# Antibody substitutions against UniProt F1RD40

Target, from UniProt entry F1RD40: FNISVQSGYEAISQELCVVTCLKDLTSVVDIKTSSRPAMIGSLTDGSTETFWESGDEDKNKTKSITISCVKGINASYVSVHVDNSRDIGNKVTSMIFLCGKAVEDLCRIKQIDLDSRHMGWVTSELPGGDHHVIKIELKGPENTLRVRQVKVLGWKEGESIKIAGQISASVAQQKNCEA

Starting antibody Fv, numbered sequentially along each chain: VH: QVQLVQSGAEVKKPGASVKVSCKASGYTFTDYDINWVRQATGQGLEWMGWMNPNSGDTYYAQKFQGRVTMTRNTSISTAYMELSSLRSEDTAVYYCAREGWDYNWFDYWGQGTTVTVSS VL: QSVLTQPPSVSAAPGQKVTISCSGSSSNIGDNYVSWYQQLPGTAPKLLIYDNNKRPSGIPDRFSGSKSGTSATLGITGLQTGDEADYYCGTWDSSLSAGYVFGGGTKLTVL

Computed backbone of the complex, before any changes:
């Protein structure tokens, strides 16, 4: 699915976790930004009031967020929260999602364009298979840009999850999800 | 196998210019920035600037602004650094270095080119 | 005077541990990623650590990096005579004359 509306990530991610056995893996993946690593905590703190802002370390290069998963961590969705209505001088108007086995083996999954007033989550479904690196290339009209949150949804190999409310057998199970 | 091979040693007089070449192999030349770093005898490393081989864009350290030019020829995967108005203080080993995919780290270095500036 | 300050020399016996410090400011080490380079005598520098604490392929885990505030540290355990070299920290400096800066270098002697 393709989600670029406000609050869409929150509603969809809750429903997806119940139906597909997906978990929030954000705390167990490695996140690297193209600049200002001191601000990475603002991407994972659960608040859309804080932000990572790109720095001049990446001025001539692609601004990006790179997510690395150790063996046994399987990312299925990645979501990015931006607020162009507040971040007037730091807008993000395009995101390119890539994934692969390593940073040198990335394939483009999709590009999502955002209007200049977009506020909310932008979500990409990741292809199945053995990818361990997700890269989000960010573009905007200004020299700097801001991102306010990143979330990764997926599953851990060998981990059982509880399905809240005991969803019926006909709805509950996907491959590698155990009750 | 990633490799950066630089041109040979140069001896120059003050006021002249030198152009050092750096031929890349073992990777896609246009995908990685090339940085230039120098080191005077018995001294530390001094960054001179970077060049993007795809666009040709450059950024020079303030100390060298106006004296350094960094270029490339993508058809032969070769980067160049030219330093003009040479002084004795420019006597150093000059290195090219490939910037890593994730920026701001230099993962492969050329062997160095000794430039001697003397009267 | 180097923007990034390193001790000029350190020494330790084979098998021991040594740390090499790199002190900077908020505009460099504080805001940006730190790398470490080894330069063996008569050779080009070699990357040891990038992104503050990551090792490229082929660098043994006895080399480690860390960063706290505006200071970075290279740690070397199980010292070998082949570790005798100059060591440089490096990072981007976002001050008025923005650019990449190296520390002044630290000579490691293994006695």
């Amino acid at each position: 699915f393709n989600i670029s509306v406000q609050s869409g990530y929150e509603a969809i991610s809750q429903e997806l976790c119940v139906v597909t056995c997906l978990k929030d893996l954000t705390s167990v993946v490695d996140i690297k930004t193209s600049s200002r690593p001191a601000m990475i905590g603002s991407l994972t703190d659960g608040s859309t009031e804080t932000f990572w802002e790109s720095g001049d370390e990446d001025k001539n290069k692609t601004k990006s967020i790179t997510i690395s998963c150790v063996k046994g961590i399987n990312a299925s969705y990645v979501s990015v929260h931006v607020d162009n209505s507040r971040d007037i001088g730091n807008k993000v108007t395009s995101m390119i999602f890539l994934c692969g086995k390593a940073v040198e083996d990335l394939c483009r999954i999709k590009q999502i364009d955002l209007d200049s007033r977009h506020m909310g989550w932008v979500t990409s479904e990741l292809p199945g298979g053995d990818h361990h690196v997700i890269k989000i290339e960010l573009k905007g009209p200004e020299n700097t840009l801001r991102v306010r949150q990143v979330k990764v949804l997926g599953w851990k190999e060998g981990e059982s999850i509880k399905i809240a409310g005991q969803i019926s057998a006909s709805v509950a199970q996907q491959k590698n999800c155990e009750a | 196998q990633v490799q950066l091979v630089q041109s040979g040693a140069e001896v120059k007089k003050p006021g002249a210019s030198v152009k050092v070449s750096c031929k890349a192999s073992g990777y896609t030349f246009t995908d990685y920035d090339i940085n230039w770093v120098r080191q005077a005898t018995g001294q530390g490393l001094e960054w001179m600037g970077w060049m993007n081989p795809n666009s040709g864009d450059t950024y020079y350290a303030q100390k060298f602004q106006g004296r350094v030019t960094m270029t490339r020829n993508t058809s032969i995967s070769t980067a160049y650094m030219e330093l003009s108005s040479l002084r004795s203080e420019d006597t150093a080993v000059y290195y090219c270095a490939r910037e890593g995919w994730d920026y701001n780290w230099f993962d492969y270095w050329g062997q160095g080119t000794t430039v001697t500036v003397s009267s | 005077q180097s923007v990034l300050t390193q001790p000029p020399s350190v020494s330790a016996a084979p098998g021991q541990k040594v740390t090499i410090s790199c002190s900077g400011s908020s505009s460099n080490i504080g805001d940006n990623y730190v790398s470490w380079y080894q330069q063996l005598p008569g050779t080009a520098p070699k990357l040891l650590i990038y992104d503050n604490n990551k090792r490229p392929s082929g660098i043994p885990d006895r080399f480690s990096g860390s960063k706290s505030g505006t200071s970075a540290t290279l740690g070397i355990t199980g010292l070998q005579t082949g570790d005798e070299a100059d060591y440089y920290c490096g990072t981007w400096d976002s001050s008025l004359s923005a650019g990449y800066v190296f520390g002044g270098g630290t000579k490691l002697t293994v006695l």

All structures and binding effects here are computed, not measured in a laboratory.

## Round 1: VH Asn54Tyr, Tyr103Phe and Trp105Tyr

Q: What do these aromatic substitutions in CDR-H2 and CDR-H3 do?

A: They are computed to be probably unfavorable, so the starting design remains the parent. Lacking a hydroxyl, VH Phe103 loses the hydrogen bond to target Thr62's backbone, a possible cause, but still rests against target Ser34 and Lys61. VH 54 stays out of contact, and VH 105 still grazes target Lys32.

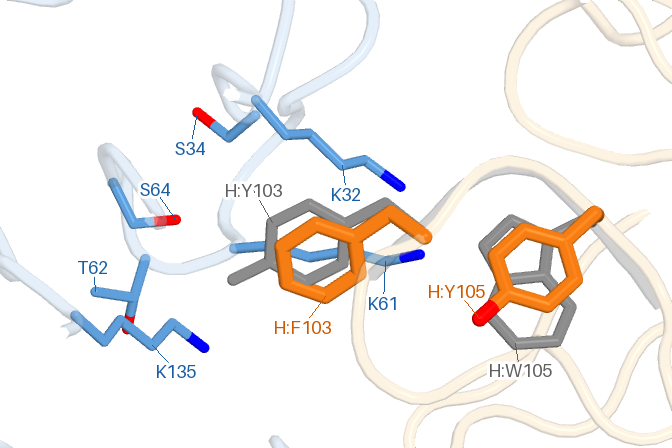
VH Tyr103Phe and Trp105Tyr (old gray, new orange) near target Lys32, Ser34, Lys61 and Thr62 (blue). Each close-up shows one of several predicted models, with close polar atoms joined by dashes; the discussion ignores those that don't recur across predictions.

## Round 2: VH Asn54Tyr, Gly100Arg and Trp105Tyr

Q: What if a CDR-H3 arginine accompanies the tyrosines?

A: Predicted binding is about the same, and the parent stays. Unlike glycine, VH Arg100 touches target Val103 and hydrogen-bonds through its backbone to target Lys61. VH Asp102 loses its salt bridge to target Lys32, perhaps offsetting this.

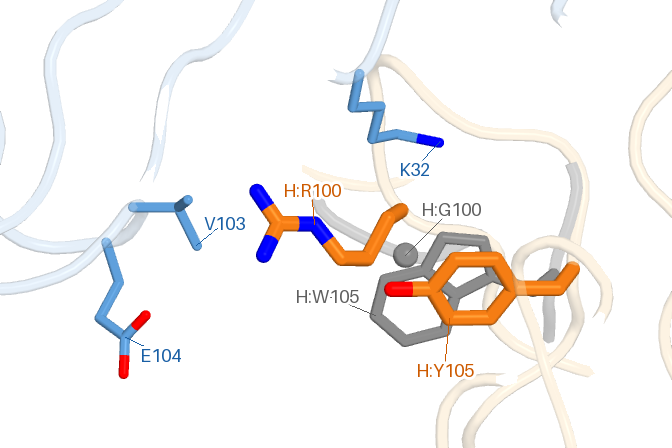
VH Gly100Arg and Trp105Tyr near target Lys32, Val103 and Glu104.

## Round 3: VH Trp105Ala

Q: What happens when this CDR-H3 side chain shrinks to a methyl?

A: The design is predicted to bind much more tightly and becomes the parent. The tryptophan only grazes target Lys32, and alanine makes no lasting contact. However, VH Asp102 switches its salt bridge from target Lys32 to Lys135, VH Gly100's backbone bonds to target Lys61, and VH Trp101 reaches target Glu104. Removing bulk may let the loop settle differently.

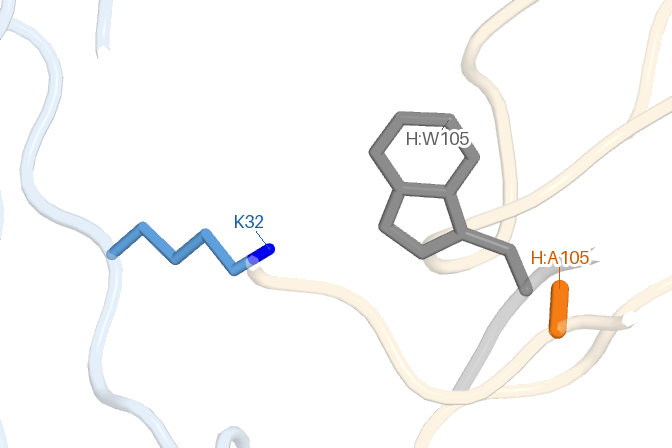
VH Trp105Ala near target Lys32.

## Round 4: VH Asn54Tyr and Ala105His

Q: How does histidine fare there, alongside a CDR-H2 tyrosine?

A: The pair is computed to be strongly unfavorable and is dropped. Neither residue engages the target, but the previous round's gains vanish and VH Asp102 returns to target Lys32, suggesting that the loop shifts back.

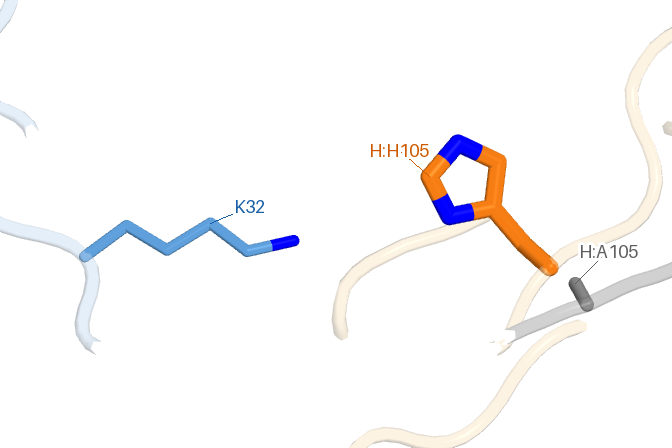
VH Ala105His near target Lys32.

## Round 5: VH Asn54Tyr and Ala105Tyr, VL Leu96Tyr

Q: What about tyrosines in CDR-H2, CDR-H3 and CDR-L3?

A: This design is far less likely to bind, by the model, so the parent stays. None of these positions holds the target before or after. VH Gly100 and Trp101 again lose their links to target Lys61 and Glu104, and new salt bridges from VH Asp33 apparently do not compensate.

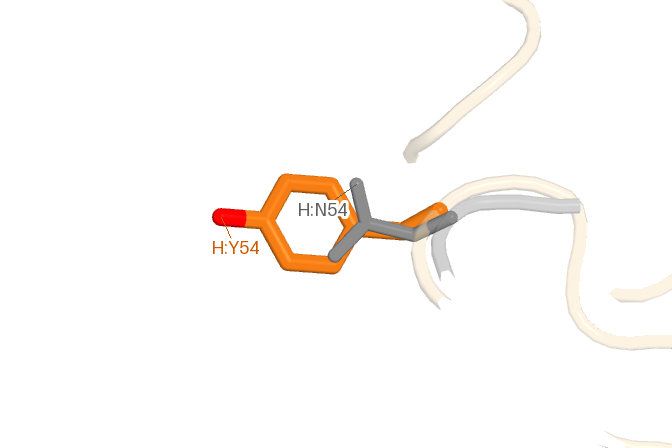
VH Asn54Tyr, with no target residue close enough to draw.

## Round 6: VH Asn54Tyr and Ala105Tyr, VL Gly99His

Q: What if the CDR-L3 substitution replaces a glycine instead?

A: Much weaker binding is predicted, and the set is discarded. The original residues make no lasting target contact, and the variant cannot be placed reliably, so contacts offer no explanation.

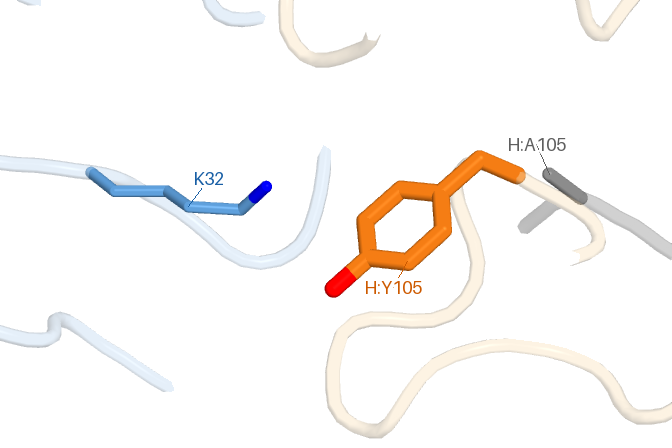
VH Ala105Tyr near target Lys32.

## Round 7: VH Asn54Tyr, Asn104Gln and Ala105Tyr

Q: How does a longer CDR-H3 amide combine with these tyrosines?

A: The combination is computed to be strongly unfavorable and is not kept. The parent's VH Asn104 hydrogen-bonds to target Lys61 and the backbone of target Glu57. The variant's placement is uncertain, and glutamine's effect cannot be separated from the tyrosines'.

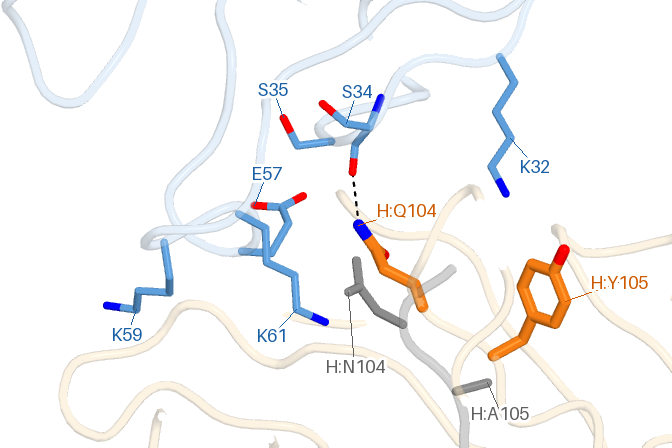
VH Asn104Gln and Ala105Tyr near target Lys32, Glu57 and Lys61.

## Round 8: VH Trp101Phe, VL Asn32Lys

Q: What follows from a smaller CDR-H3 ring and a positive charge in CDR-L1?

A: The design is predicted to bind slightly more tightly and becomes the parent. VL Lys32 keeps asparagine's contact with target Glu57 and adds salt bridges to target Asp56 and Glu57. It also approaches the like-charged target Arg36, which now pairs with VL Asp31.

VH Phe101 only brushes target Lys61 and Val103, giving up tryptophan's packing and its hydrogen bond to the Val103 backbone, while VH Asn104 loses its bond to target Glu57. The new charge pairs may outweigh these losses, though neither substitution is tested alone.

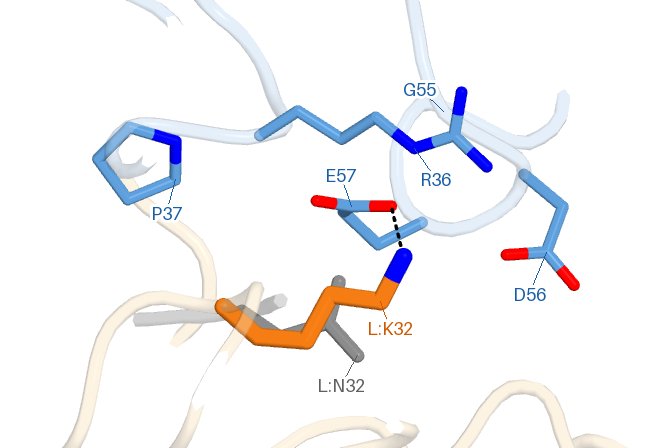
VL Asn32Lys near target Arg36, Asp56 and Glu57.

## Round 9: VH Asn54Tyr and Asn104Pro, VL Ser35His and Tyr100Val

Q: What comes of altering CDR-H2, CDR-H3, CDR-L1 and CDR-L3 together?

A: Binding is predicted to be slightly weaker, so the parent stays. Proline removes VH Asn104's faint contacts with target Ser34, Glu57 and Lys61, while the other positions remain unengaged. VL Tyr33 stops resting against target Lys32, which may contribute.

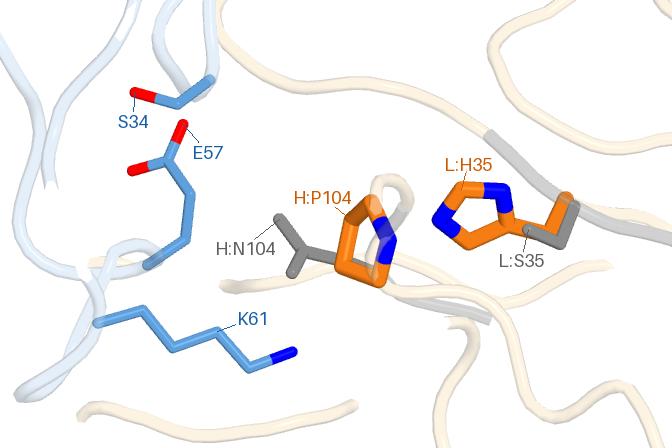
VH Asn104Pro and VL Ser35His with target Ser34, Glu57 and Lys61.

## Round 10: VH Asp31Ser, VL Ser35His

Q: What if CDR-H1 loses a charge and CDR-L1 gains a ring?

A: The pair is computed to be roughly neutral and is not kept. Neither position engages the target before or after. Some packing disappears elsewhere, including VL Tyr33 against target Lys32, so that contact seems dispensable here.

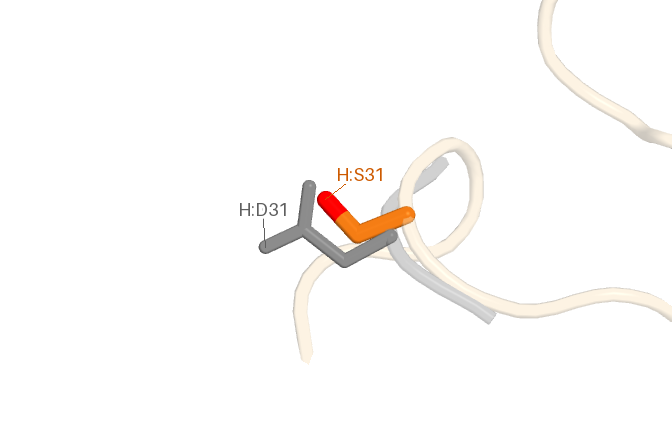
VH Asp31Ser, with no target residue close enough to draw.

## Round 11: VH Asp31Ser and Asn104Pro

Q: How does that serine combine with the CDR-H3 proline?

A: The design is about as likely to bind, by the model, and the parent stays. Neither new residue holds the target. VH Asp33 gains a salt bridge to target Lys61 while VL Trp92 releases target Asp56, possibly an even trade.

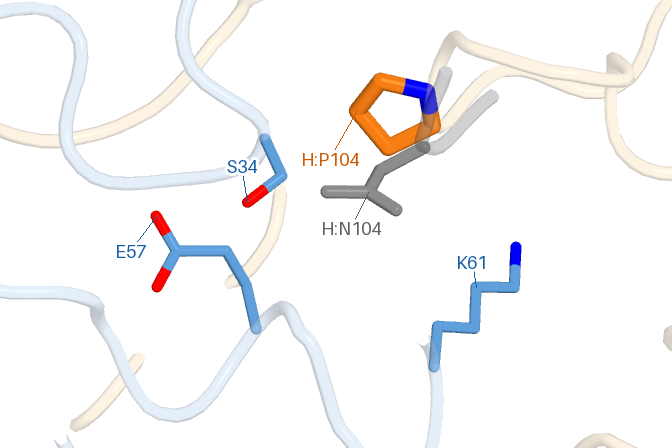
VH Asn104Pro near target Ser34, Glu57 and Lys61.

## Round 12: VH Asn54Tyr, VL Tyr100Val

Q: What if CDR-H2 gains a tyrosine and CDR-L3 loses one?

A: Predicted binding hardly moves, leaving the parent in place. Both positions remain out of contact. Salt bridges from VH Asp33 and Glu99 to target Lys59 give way to aromatic packing on target Lys59 and Lys61, and VH Asp33 pairs with the latter.

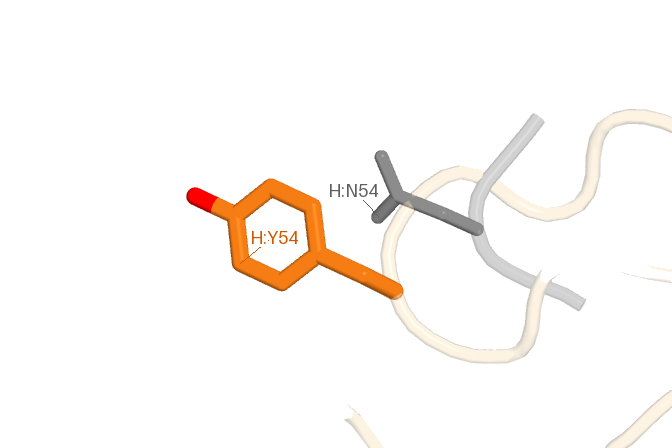
VH Asn54Tyr, with no target residue close enough to draw.

## Round 13: VH Asp31Ser, Asn52Ser and Asn104Pro, VL Tyr100Val

Q: What happens when a CDR-H2 serine joins three earlier substitutions?

A: The set is computed to be slightly favorable and becomes the parent. VH Asn52's contact with target Asn60 disappears, and no new residue engages the target. Salt bridges to target Lys59 are lost, but VH Trp50, Tyr59 and Phe101 settle against target Lys61, Lys59 and Val103, respectively. The benefit seems indirect and cannot be assigned to one substitution.

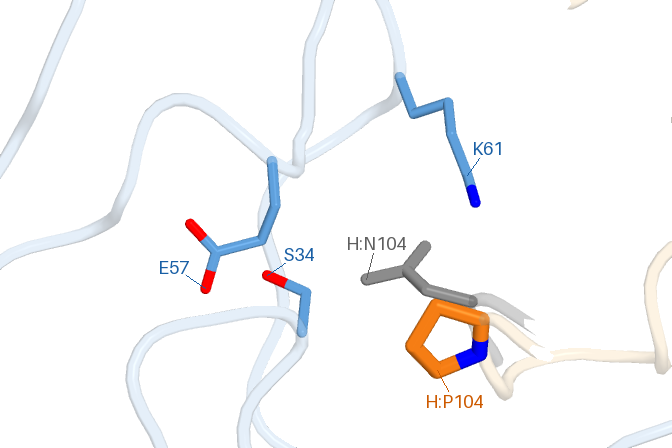
VH Asn104Pro near target Ser34, Glu57 and Lys61.

## Round 14: VL Ala98Lys

Q: What does a lysine do at this CDR-L3 position?

A: Predicted binding is essentially unchanged, so alanine stays. Alanine grazes target Asp56, but lysine forms no lasting contact. A nearby opposite charge does not guarantee a salt bridge.

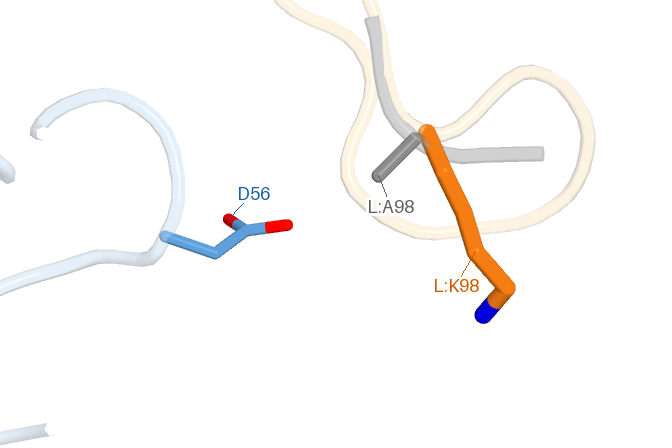
VL Ala98Lys near target Asp56.

## Round 15: VH Ser52Asn, Asn54Tyr and Ala105Tyr

Q: What if the CDR-H2 asparagine returns with both tyrosines?

A: The set is computed to be about neutral and is not kept. VH Asn52 and Tyr105 now brush target Asn60 and Lys32, while VH Tyr54 stays unengaged. Salt bridges to target Lys59 return as some aromatic packing goes. The cost of bulk at VH 105 apparently depends on the surrounding sequence.

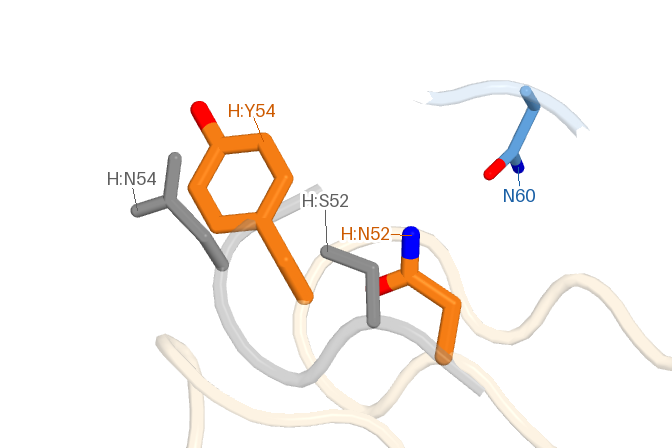
VH Ser52Asn and Asn54Tyr near target Asn60.

## The final design and what the predictions favor

The best design, from round 13, is predicted to bind much more tightly than the start, with a confidently modelled interface. It carries VH Asp31Ser, Asn52Ser, Trp101Phe, Asn104Pro and Trp105Ala, plus VL Asn32Lys and Tyr100Val.

Final sequence: VH: QVQLVQSGAEVKKPGASVKVSCKASGYTFTSYDINWVRQATGQGLEWMGWMSPNSGDTYYAQKFQGRVTMTRNTSISTAYMELSSLRSEDTAVYYCAREGFDYPAFDYWGQGTTVTVSS VL: QSVLTQPPSVSAAPGQKVTISCSGSSSNIGDKYVSWYQQLPGTAPKLLIYDNNKRPSGIPDRFSGSKSGTSATLGITGLQTGDEADYYCGTWDSSLSAGVVFGGGTKLTVL

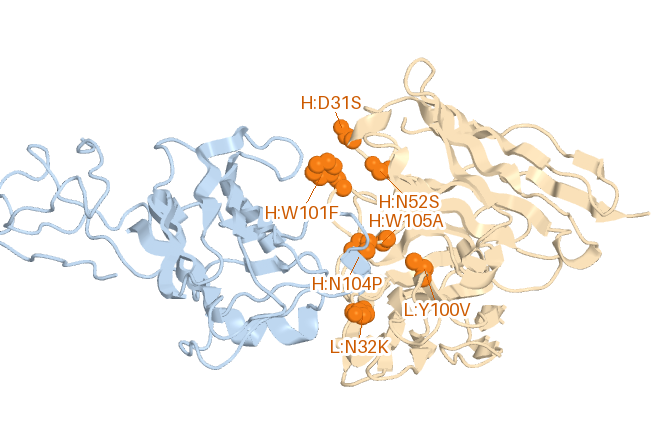
The final complex, with the target pale blue, the binder pale orange and substituted side chains as orange spheres.

The predictions favor complementary charges. Acidic VH Glu99, VH Asp102, VL Asp31 and VL Asp51 meet target Lys61, Lys135, Arg36 and Lys32, respectively, while VL Lys32 meets target Asp56 and Glu57.

They also favor aromatic packing: VH Trp50 and Tyr59 around target Lys59, VH Phe101 on target Val103 and Glu104, VL Tyr33 on target Lys32 and Pro37, and VL Trp92 on target Asp56 and Glu57. Hydrogen-bond donors at VL 92 and 94 suit target Asp56.

Alanine at VH 105 gives the clearest computed gain. Rings there are best avoided, although one later combination tolerates tyrosine. Removing VH Tyr103's hydroxyl may be costly, and no design that adds bulk at the unengaged VH 54 improves predicted binding.